# Designing a minibinder against a putative pterin-4-alpha-carbinolamine dehydratase

The target is a putative pterin-4-alpha-carbinolamine dehydratase from Flavobacteriaceae, possibly one domain of the full protein.

Target sequence: MTLLTQDAIEKKLLRFPDWEYYENAIHVEFEFDNFKDCFSAMSRIAFECEAQNHHPNWTNVYNILTISLSTHSANGVTEKDFKLAEAIETIVEVQE

Starting binder, 91 residues: GLLADIEEVLDNPNSSQMFILADKAELDAAVAVLKSRGVTIDLPEDLDPPKRFIQLVEVDGKAVVVRIRRNAMDPKQFILVLSVIDLDDND

Here is the predicted structure of the unmutated complex.
């Protein structure tokens, strides 16, 4: 499991324009039209988290979903975080 | 405070930090601090959601990645994310 350098993270974020790196994690905010759409996306993301065995720190307030990804065992951001981020983007993009 | 913390990140290579800016006045102040440190950005006139700004500026052997957007939780606020990469140490 390879800890990514900040330079590597920023290069990868070029393909993830809504994601940001700070506080040793990559972060995103999604705004949905309503709570039901937000919860539906969370449910689909949760199944993907189980499939990858990789889980976010996330918060939902009404129609806003905030997601933070890092790899605890590596004490930082790894390829696993970006693999999950890619899946999350696909899930949210289809629903939008 | 806020402006001193921004300067500290700019002076610390291989650092990254997020700042919540209360309003346009704080955004303008943050941009002025960036400019005073050689980080001049071409910020558009509006950042209405879902618009996001990103620009990389090379200064003093560093790449400074500037990200600015509205706060989805409170749209009168702006989010500034600074990521400072030491170009001499990155291969």
């Amino acid at each position: 499991m390879t800890l990514l350098t900040q330079d590597a993270i920023e290069k990868k974020l070029l393909r993830f324009p809504d994601w940001e790196y700070y506080e040793n994690a990559i972060h995103v905010e999604f705004e949905f039209d309503n709570f039901k759409d937000c919860f539906s996306a969370m449910s689909r993301i949760a199944f993907e988290c189980e499939a990858q065995n990789h889980h976010p720190n996330w918060t939902n307030v009404y129609n806003i979903l905030t997601i933070s990804l890092s790899t605890h065992s590596a004490n930082g951001v790894t390829e696993k975080d970006f693999k999950l981020a890619e899946a999350i983007e696909t899930i949210v993009e289809v629903q939008e | 405070g806020l402006l001193a913390d921004i300067e500290e990140v700019l002076d610390n290579p291989n650092s990254s930090q997020m700042f919540i800016l209360a309003d346009k006045a704080e955004l303008d102040a943050a941009v002025a601090v960036l400019k005073s440190r050689g980080v001049t950005i071409d910020l558009p006139e509006d950042l209405d959601p879902p618009k996001r700004f990103i620009q990389l500026v090379e200064v003093d052997g560093k790449a400074v990645v500037v990200r600015i957007r509205r706060n989805a939780m409170d749209p009168k606020q702006f989010i500034l994310v600074l990521s400072v990469i030491d170009l001499d140490d990155n291969d």

The site spans a target helix carrying Q6, D7 and E10, a loop carrying D18, and strands carrying E20, Y21, Y22, E29, E31, V61 and I64. Below, target residues are marked as such, and all others are the binder's.

All structures and binding changes here are computed predictions, unconfirmed by measurement. Each trial modifies the baseline, the best design so far.

## Trial 1: R69M/V81E/S83Y

Problem: Is R69M/V81E/S83Y predicted to improve or worsen binding?

Solution: Worsen it greatly, with no reliable pose. In the baseline, R69 on strand 3 forms salt bridges with target E20 and E29. On strand 4, V81 rests against target E20 and Y22, and S83 hydrogen-bonds to target Q6 and E10. Removing a positive charge and adding a negative one probably suits this acidic surface poorly.

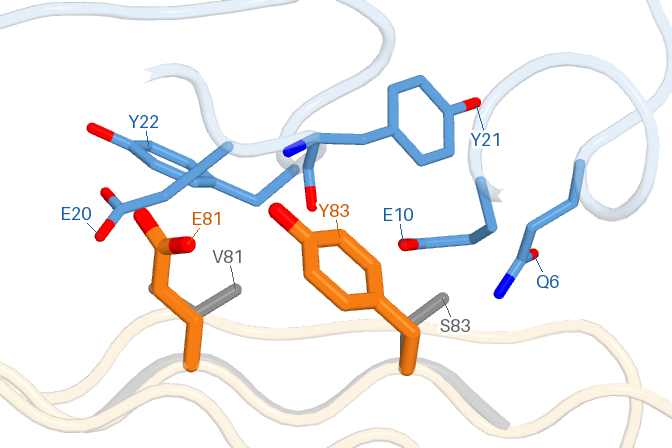
S83Y and V81E overlaid on the baseline pose near target Q6, E10, E20 and Y22, with old side chains gray, new ones orange and target residues blue. The close-ups each come from a single predicted structure, whose polar contacts are dashed; the text counts only contacts that most of the models share.

## Trial 2: S15N/M18I/R52Q/R69K

Problem: How should S15N/M18I/R52Q/R69K rank against the baseline in predicted binding?

Solution: Far below it, and its placement is uncertain. On strand 1, S15 ordinarily makes a backbone hydrogen bond to target Q6, and M18 leans on target Y22. Glutamine cannot reproduce the salt bridges from loop residue R52 to target D18 and E20, and lysine may lack R69's reach.

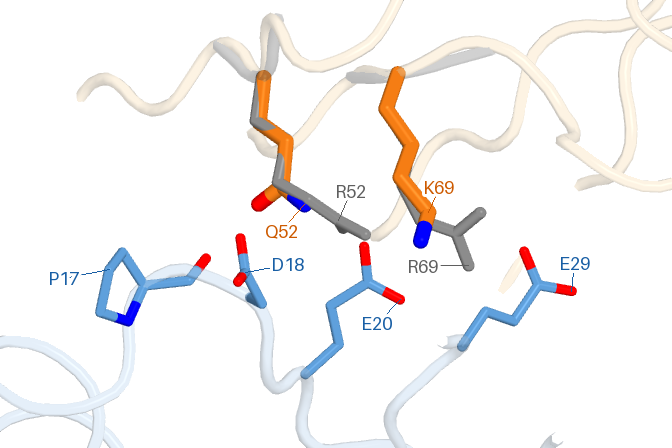
R52Q and R69K overlaid on the baseline pose near target D18, E20 and E29.

## Trial 3: R67Q/V81L/V84S

Problem: Would you expect R67Q/V81L/V84S to help the binder engage the target?

Solution: No, it should hinder engagement severely, and no dependable pose emerges. R67Q removes the strand 3 charge that pairs with target E10, a plausible cost. Leucine may also crowd V81's space, while V84 bonds to target Q6 through backbone atoms that serine retains.

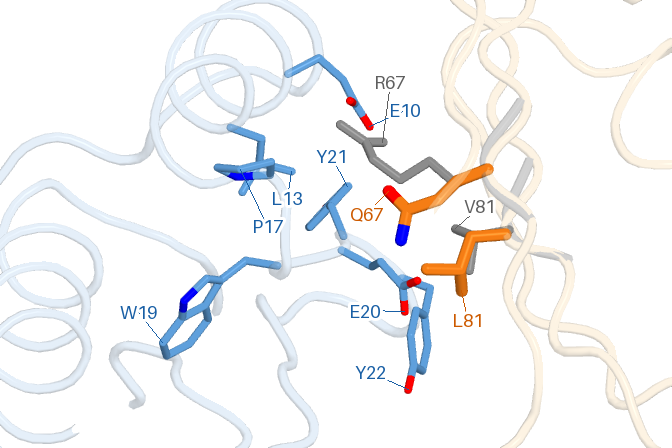
R67Q and V81L overlaid on the baseline pose near target E10, E20 and Y22.

## Trial 4: N14D/R69Y/M73F/I85V

Problem: Which direction does predicted binding move with N14D/R69Y/M73F/I85V?

Solution: Sharply downward, leaving the pose unresolved. Tyrosine cannot keep R69's salt bridges, and N14D adds negative charge to a loop near target Q6. Loop residue M73 normally covers target V61 and I64, and I85 on strand 4 lies along the target helix. The separate effects are unknown.

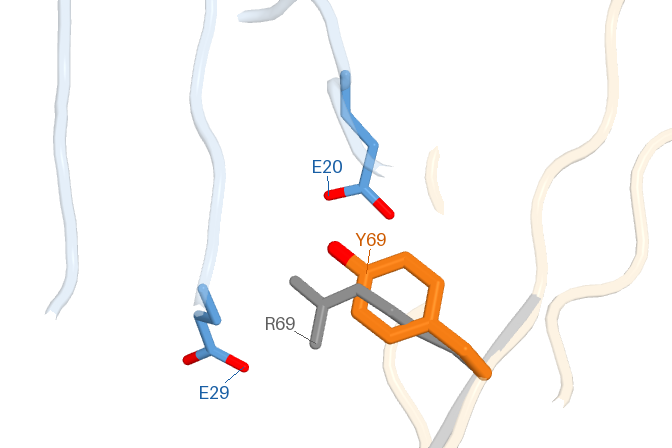
R69Y overlaid on the baseline pose near target E20 and E29.

## Trial 5: Q17H/M18K/V65I/S83W

Problem: What would you expect Q17H/M18K/V65I/S83W to do to binding strength?

Solution: Probably weaken it greatly, with no trustworthy pose. In the baseline, Q17 grazes target Y22 beside M18, and V65 on strand 3 grazes target E10. One suspect is tryptophan, which is very bulky for the spot where S83 bonds to the target helix.

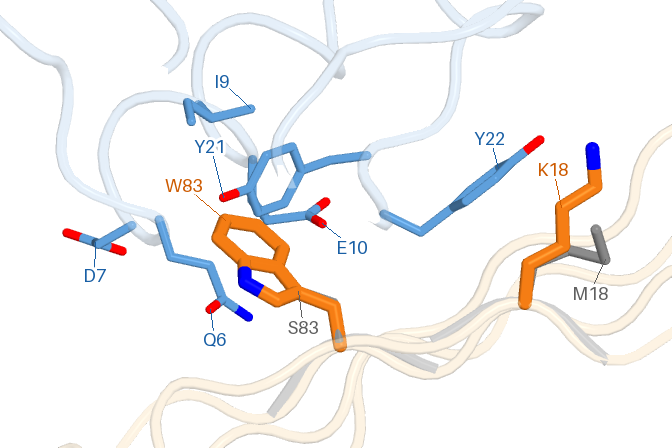
S83W and M18K overlaid on the baseline pose near target Q6, E10 and Y22.

## Trial 6: M18W/A72K/V81I/I85N

Problem: Does M18W/A72K/V81I/I85N improve or worsen predicted binding?

Solution: It worsens it considerably, and the pose is in doubt. M18W and V81I both add bulk near target Y22. A72K lengthens a loop residue that skims target E29, E31 and I64. Asparagine may give up useful nonpolar contact between I85 and target Q6, D7 and E10.

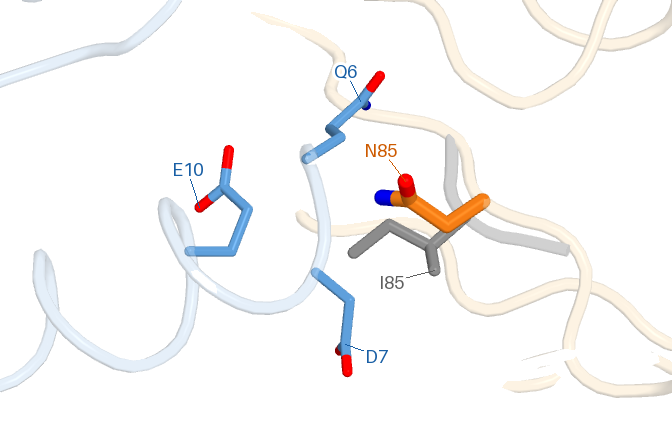
I85N overlaid on the baseline pose near target Q6, D7 and E10.

## Trial 7: V65I/A72S/M73E

Problem: Where should V65I/A72S/M73E rank in predicted binding?

Solution: Far below the baseline. I65 makes fuller contact with target E10, and S72 gains a hydrogen bond to target E29. However, E73 leaves target V61 and only brushes target I64, while R69 loses its salt bridge to target E29. A carboxylate seems a poor cover for this hydrophobic patch.

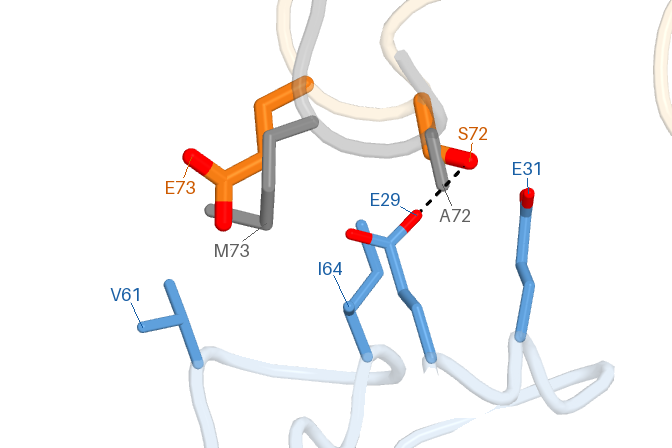
A72S and M73E near target E29, E31, V61 and I64.

## Trial 8: Q17S/M18F/R67E/A72S

Problem: Would you expect Q17S/M18F/R67E/A72S to help engagement?

Solution: No, it should hinder it badly, and the binder cannot be placed reliably. R67E reverses a charge facing target E10 and E20, probably turning attraction into repulsion. The effects of the strand 1 substitutions near target Y22, and of A72S, cannot be separated from this.

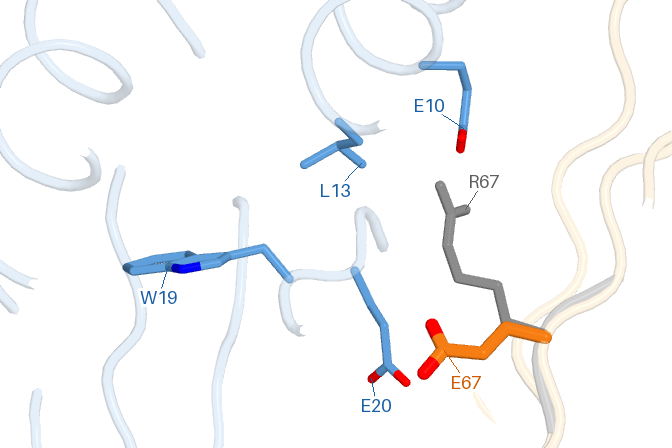
R67E overlaid on the baseline pose near target E10 and E20.

## Trial 9: R52Q/A72K/I85V

Problem: Which way does predicted binding move with R52Q/A72K/I85V?

Solution: Steeply downward, without a settled pose. R52Q again removes the charge partnering target D18 and E20, and valine offers the target helix less surface than isoleucine. Any attraction between K72 and nearby target glutamates appears insufficient to compensate.

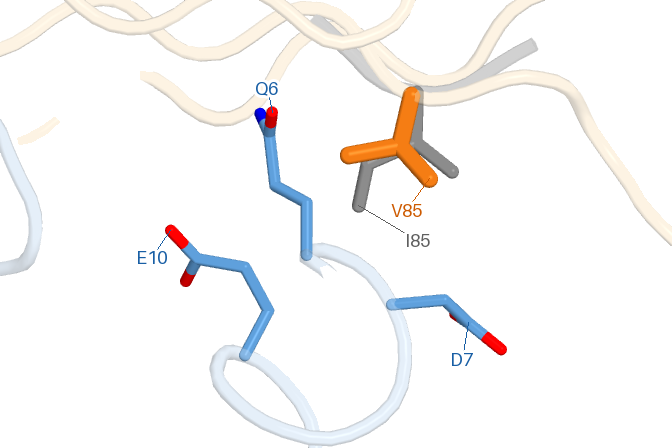
I85V overlaid on the baseline pose near target Q6, D7 and E10.

## Trial 10: A72L/M73F/I85F

Problem: What would you expect A72L/M73F/I85F to do to binding strength?

Solution: Probably strengthen it, and this variant becomes the baseline. The partners are unchanged: L72 skims target E29, E31 and I64, F73 covers target V61 and I64, and F85 lies against target Q6, D7 and E10. Larger nonpolar side chains may fill these spaces better, but the contacts alone do not explain the gain. M73F also appears in trial 4, so its companions matter.

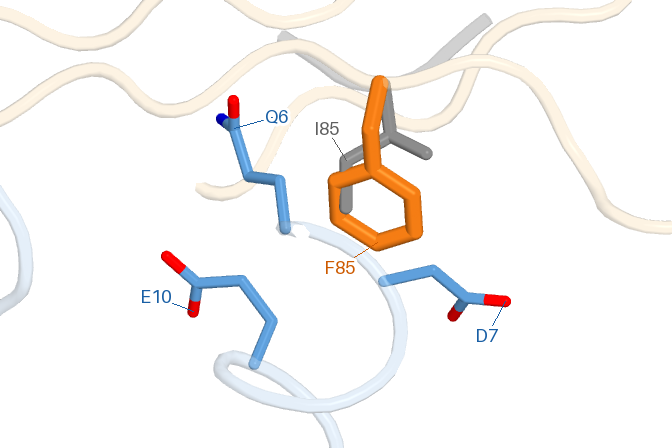
I85F near target Q6, D7 and E10.

## Trial 11: R52K/F53K/L72S/F73E

Problem: Is R52K/F53K/L72S/F73E predicted to improve or worsen binding?

Solution: Worsen it greatly. K52 keeps the salt bridge to target D18 but not to target E20. Position 53, on strand 2, has no lasting target contact before or after. As in trial 7, S72 bonds to target E29, R69 loses that partner, and E73 abandons the hydrophobic patch. V81 also slips off target E20. A new bond from S16 to the backbone of target Y21 apparently cannot offset these losses.

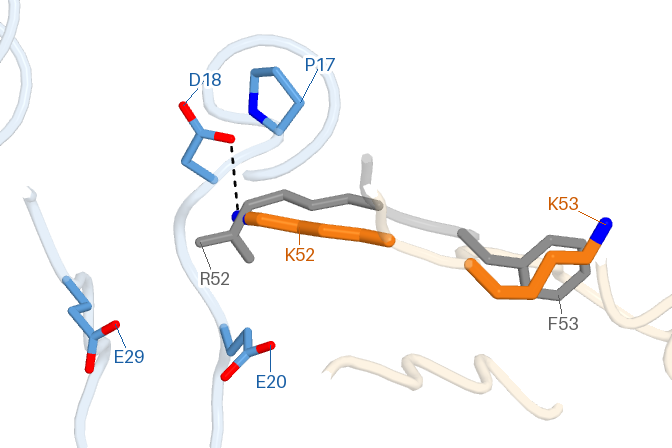
R52K and F53K near target D18, E20 and E29.

## Trial 12: R67Q/R69I/F73L

Problem: How should R67Q/R69I/F73L rank in predicted binding?

Solution: Far below the baseline, with an unreliable pose. Both strand 3 arginines disappear, probably leaving target E10, E20 and E29 short of positive partners. Leucine keeps position 73 hydrophobic, but its own effect is unknown.

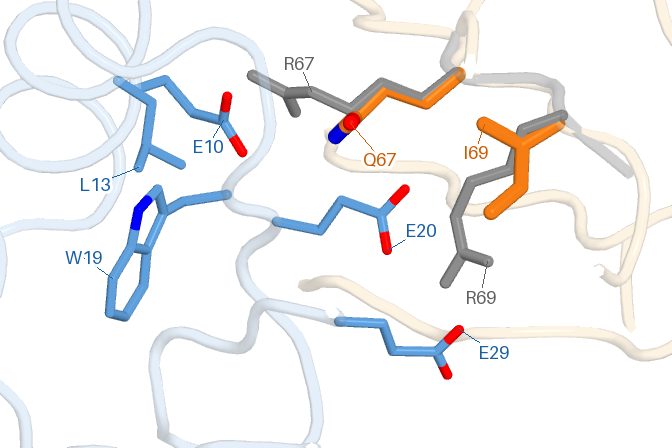
R67Q and R69I overlaid on the baseline pose near target E10, E20 and E29.

## Trial 13: N14S/M18R/V81L

Problem: Would you expect N14S/M18R/V81L to help engagement?

Solution: No, it should hinder it substantially. S14 gains hydrogen bonds to target Q6 and D7, and R18 stays against target Y22, but L81 keeps target E20 while losing target Y22. Elsewhere, S16, V65 and R67 lose packing against target Y21, E10 and E20, respectively. R52, L56 and L72 gain contacts, suggesting that the binder shifts into a less favorable fit.

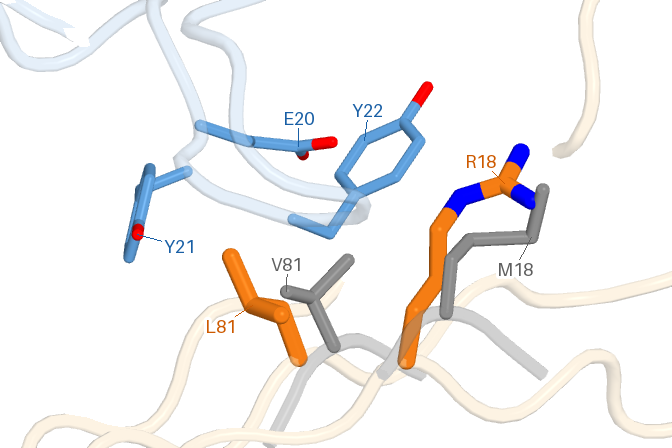
V81L and M18R near target E20, Y21 and Y22.

## Trial 14: V65I/R67F/F73P/V81A

Problem: Which direction does predicted binding move with V65I/R67F/F73P/V81A?

Solution: Far downward, and no clear pose is found. Phenylalanine cannot replace R67's salt bridge to target E10, which V65 also touches. Proline constrains the loop and offers target V61 and I64 less surface, while alanine may leave a gap beside target Y22.

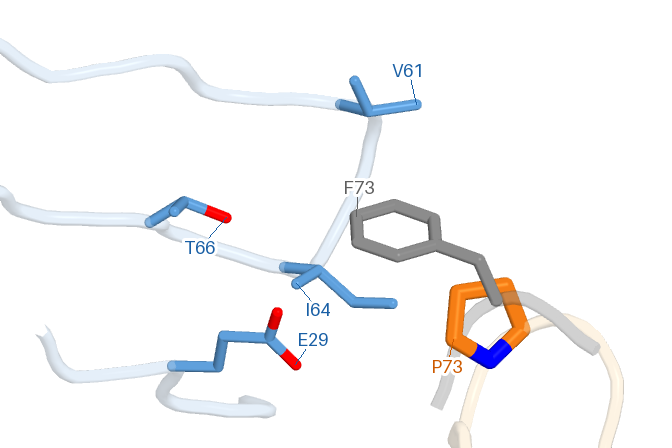
F73P overlaid on the baseline pose near target V61 and I64.

## Trial 15: R67E/F73V/V81L/D91E

Problem: What would you expect R67E/F73V/V81L/D91E to do to binding strength?

Solution: Probably weaken it severely, with the placement uncertain. The charge reversal facing target E10 is again a likely cause, alongside a smaller residue at 73 and a larger one at 81. D91E preserves the terminal residue's negative charge, which in the baseline pairs with target K11 but sits near target D7.

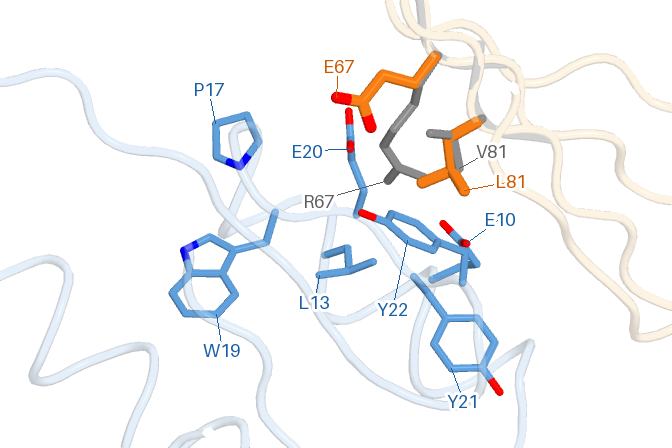
V81L and R67E overlaid on the baseline pose near target E10, E20 and Y22.

## Trial 16: Q17L/R69G/F73Y

Problem: Does Q17L/R69G/F73Y improve or worsen predicted binding?

Solution: It worsens it greatly, and the pose is doubtful. Glycine removes the side chain bridging target E20 and E29 and may destabilize strand 3. Tyrosine adds a hydroxyl near the hydrophobic patch, while Q17L alters only a marginal contact with target Y22.

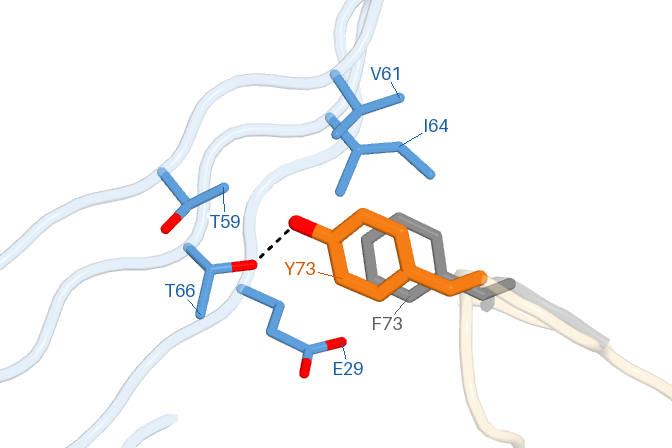
F73Y near target E29, V61 and I64.

## Trial 17: S83Q/V84N/F85T

Problem: Where should S83Q/V84N/F85T rank in predicted binding?

Solution: Far below the baseline, with no convincing pose. All three substitutions sit where strand 4 meets the target helix. Glutamine may be too long to reproduce S83's bonds, asparagine is a poorer strand former than valine, and threonine lacks F85's broad face.

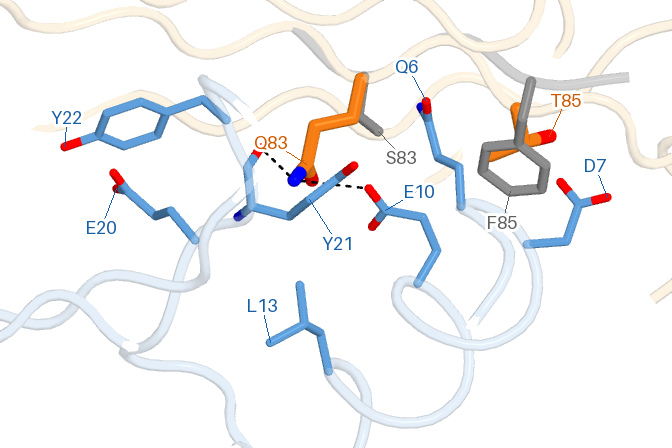
S83Q and F85T near target Q6, D7 and E10.

## Trial 18: N14T/Q17G/M18K/P75K

Problem: Would you expect N14T/Q17G/M18K/P75K to help engagement?

Solution: Yes, it should help, and these substitutions are kept. K18 still rests on target Y22 and adds a salt bridge to target E29. In the loop, K75 pairs with target E31, where proline had no lasting contact. Like their predecessors, T14 and G17 only graze target Q6 and Y22, respectively. The new charge pairs plausibly explain the gain, though neither is tested alone and M18K does not rescue trial 5.

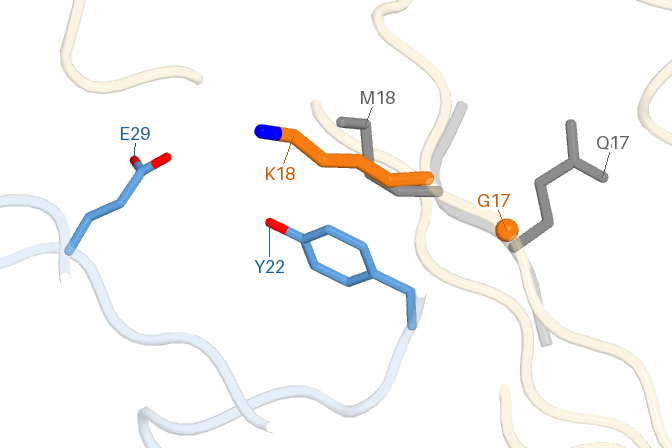
M18K and Q17G near target Y22 and E29.

## The final design

The best design carries A72L/M73F/I85F from trial 10 and N14T/Q17G/M18K/P75K from trial 18. Its predicted binding ranks far above the start, and its interface is modelled with confidence.

Final sequence: GLLADIEEVLDNPTSSGKFILADKAELDAAVAVLKSRGVTIDLPEDLDPPKRFIQLVEVDGKAVVVRIRRNLFDKKQFILVLSVFDLDDND

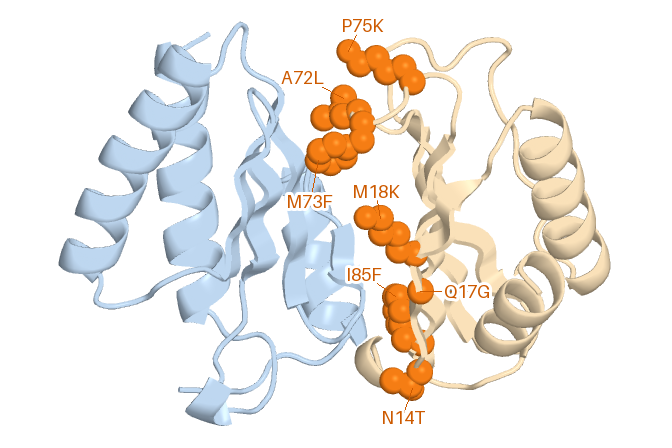
The final complex, with the target pale blue, the binder pale orange and side chains that differ from the start as orange spheres.

## What this target wants

Because substitutions come in groups, preferences at single positions are inferences. The predictions favor positive charge across the acidic face: R52 for target D18 and E20, R67 for target E10, and R69 for target E20 and E29. Every variant replacing one of these arginines fares far worse, even with lysine. K18 and K75 extend the pairing at target E29 and E31.

They also favor nonpolar cover, with F73 over target V61 and I64, L72 alongside, and F85 against the target helix. Compact residues seem best at V81, against target E20 and Y22, and S83, bonded to target Q6 and E10. S15 and V84 supply backbone bonds to target Q6.

The predictions argue against acidic residues at 67, 73 or 81, extra bulk at 81 or 83, and small or polar residues at 85. They also discourage accepting a new hydrogen bond at the price of existing salt bridges and packing.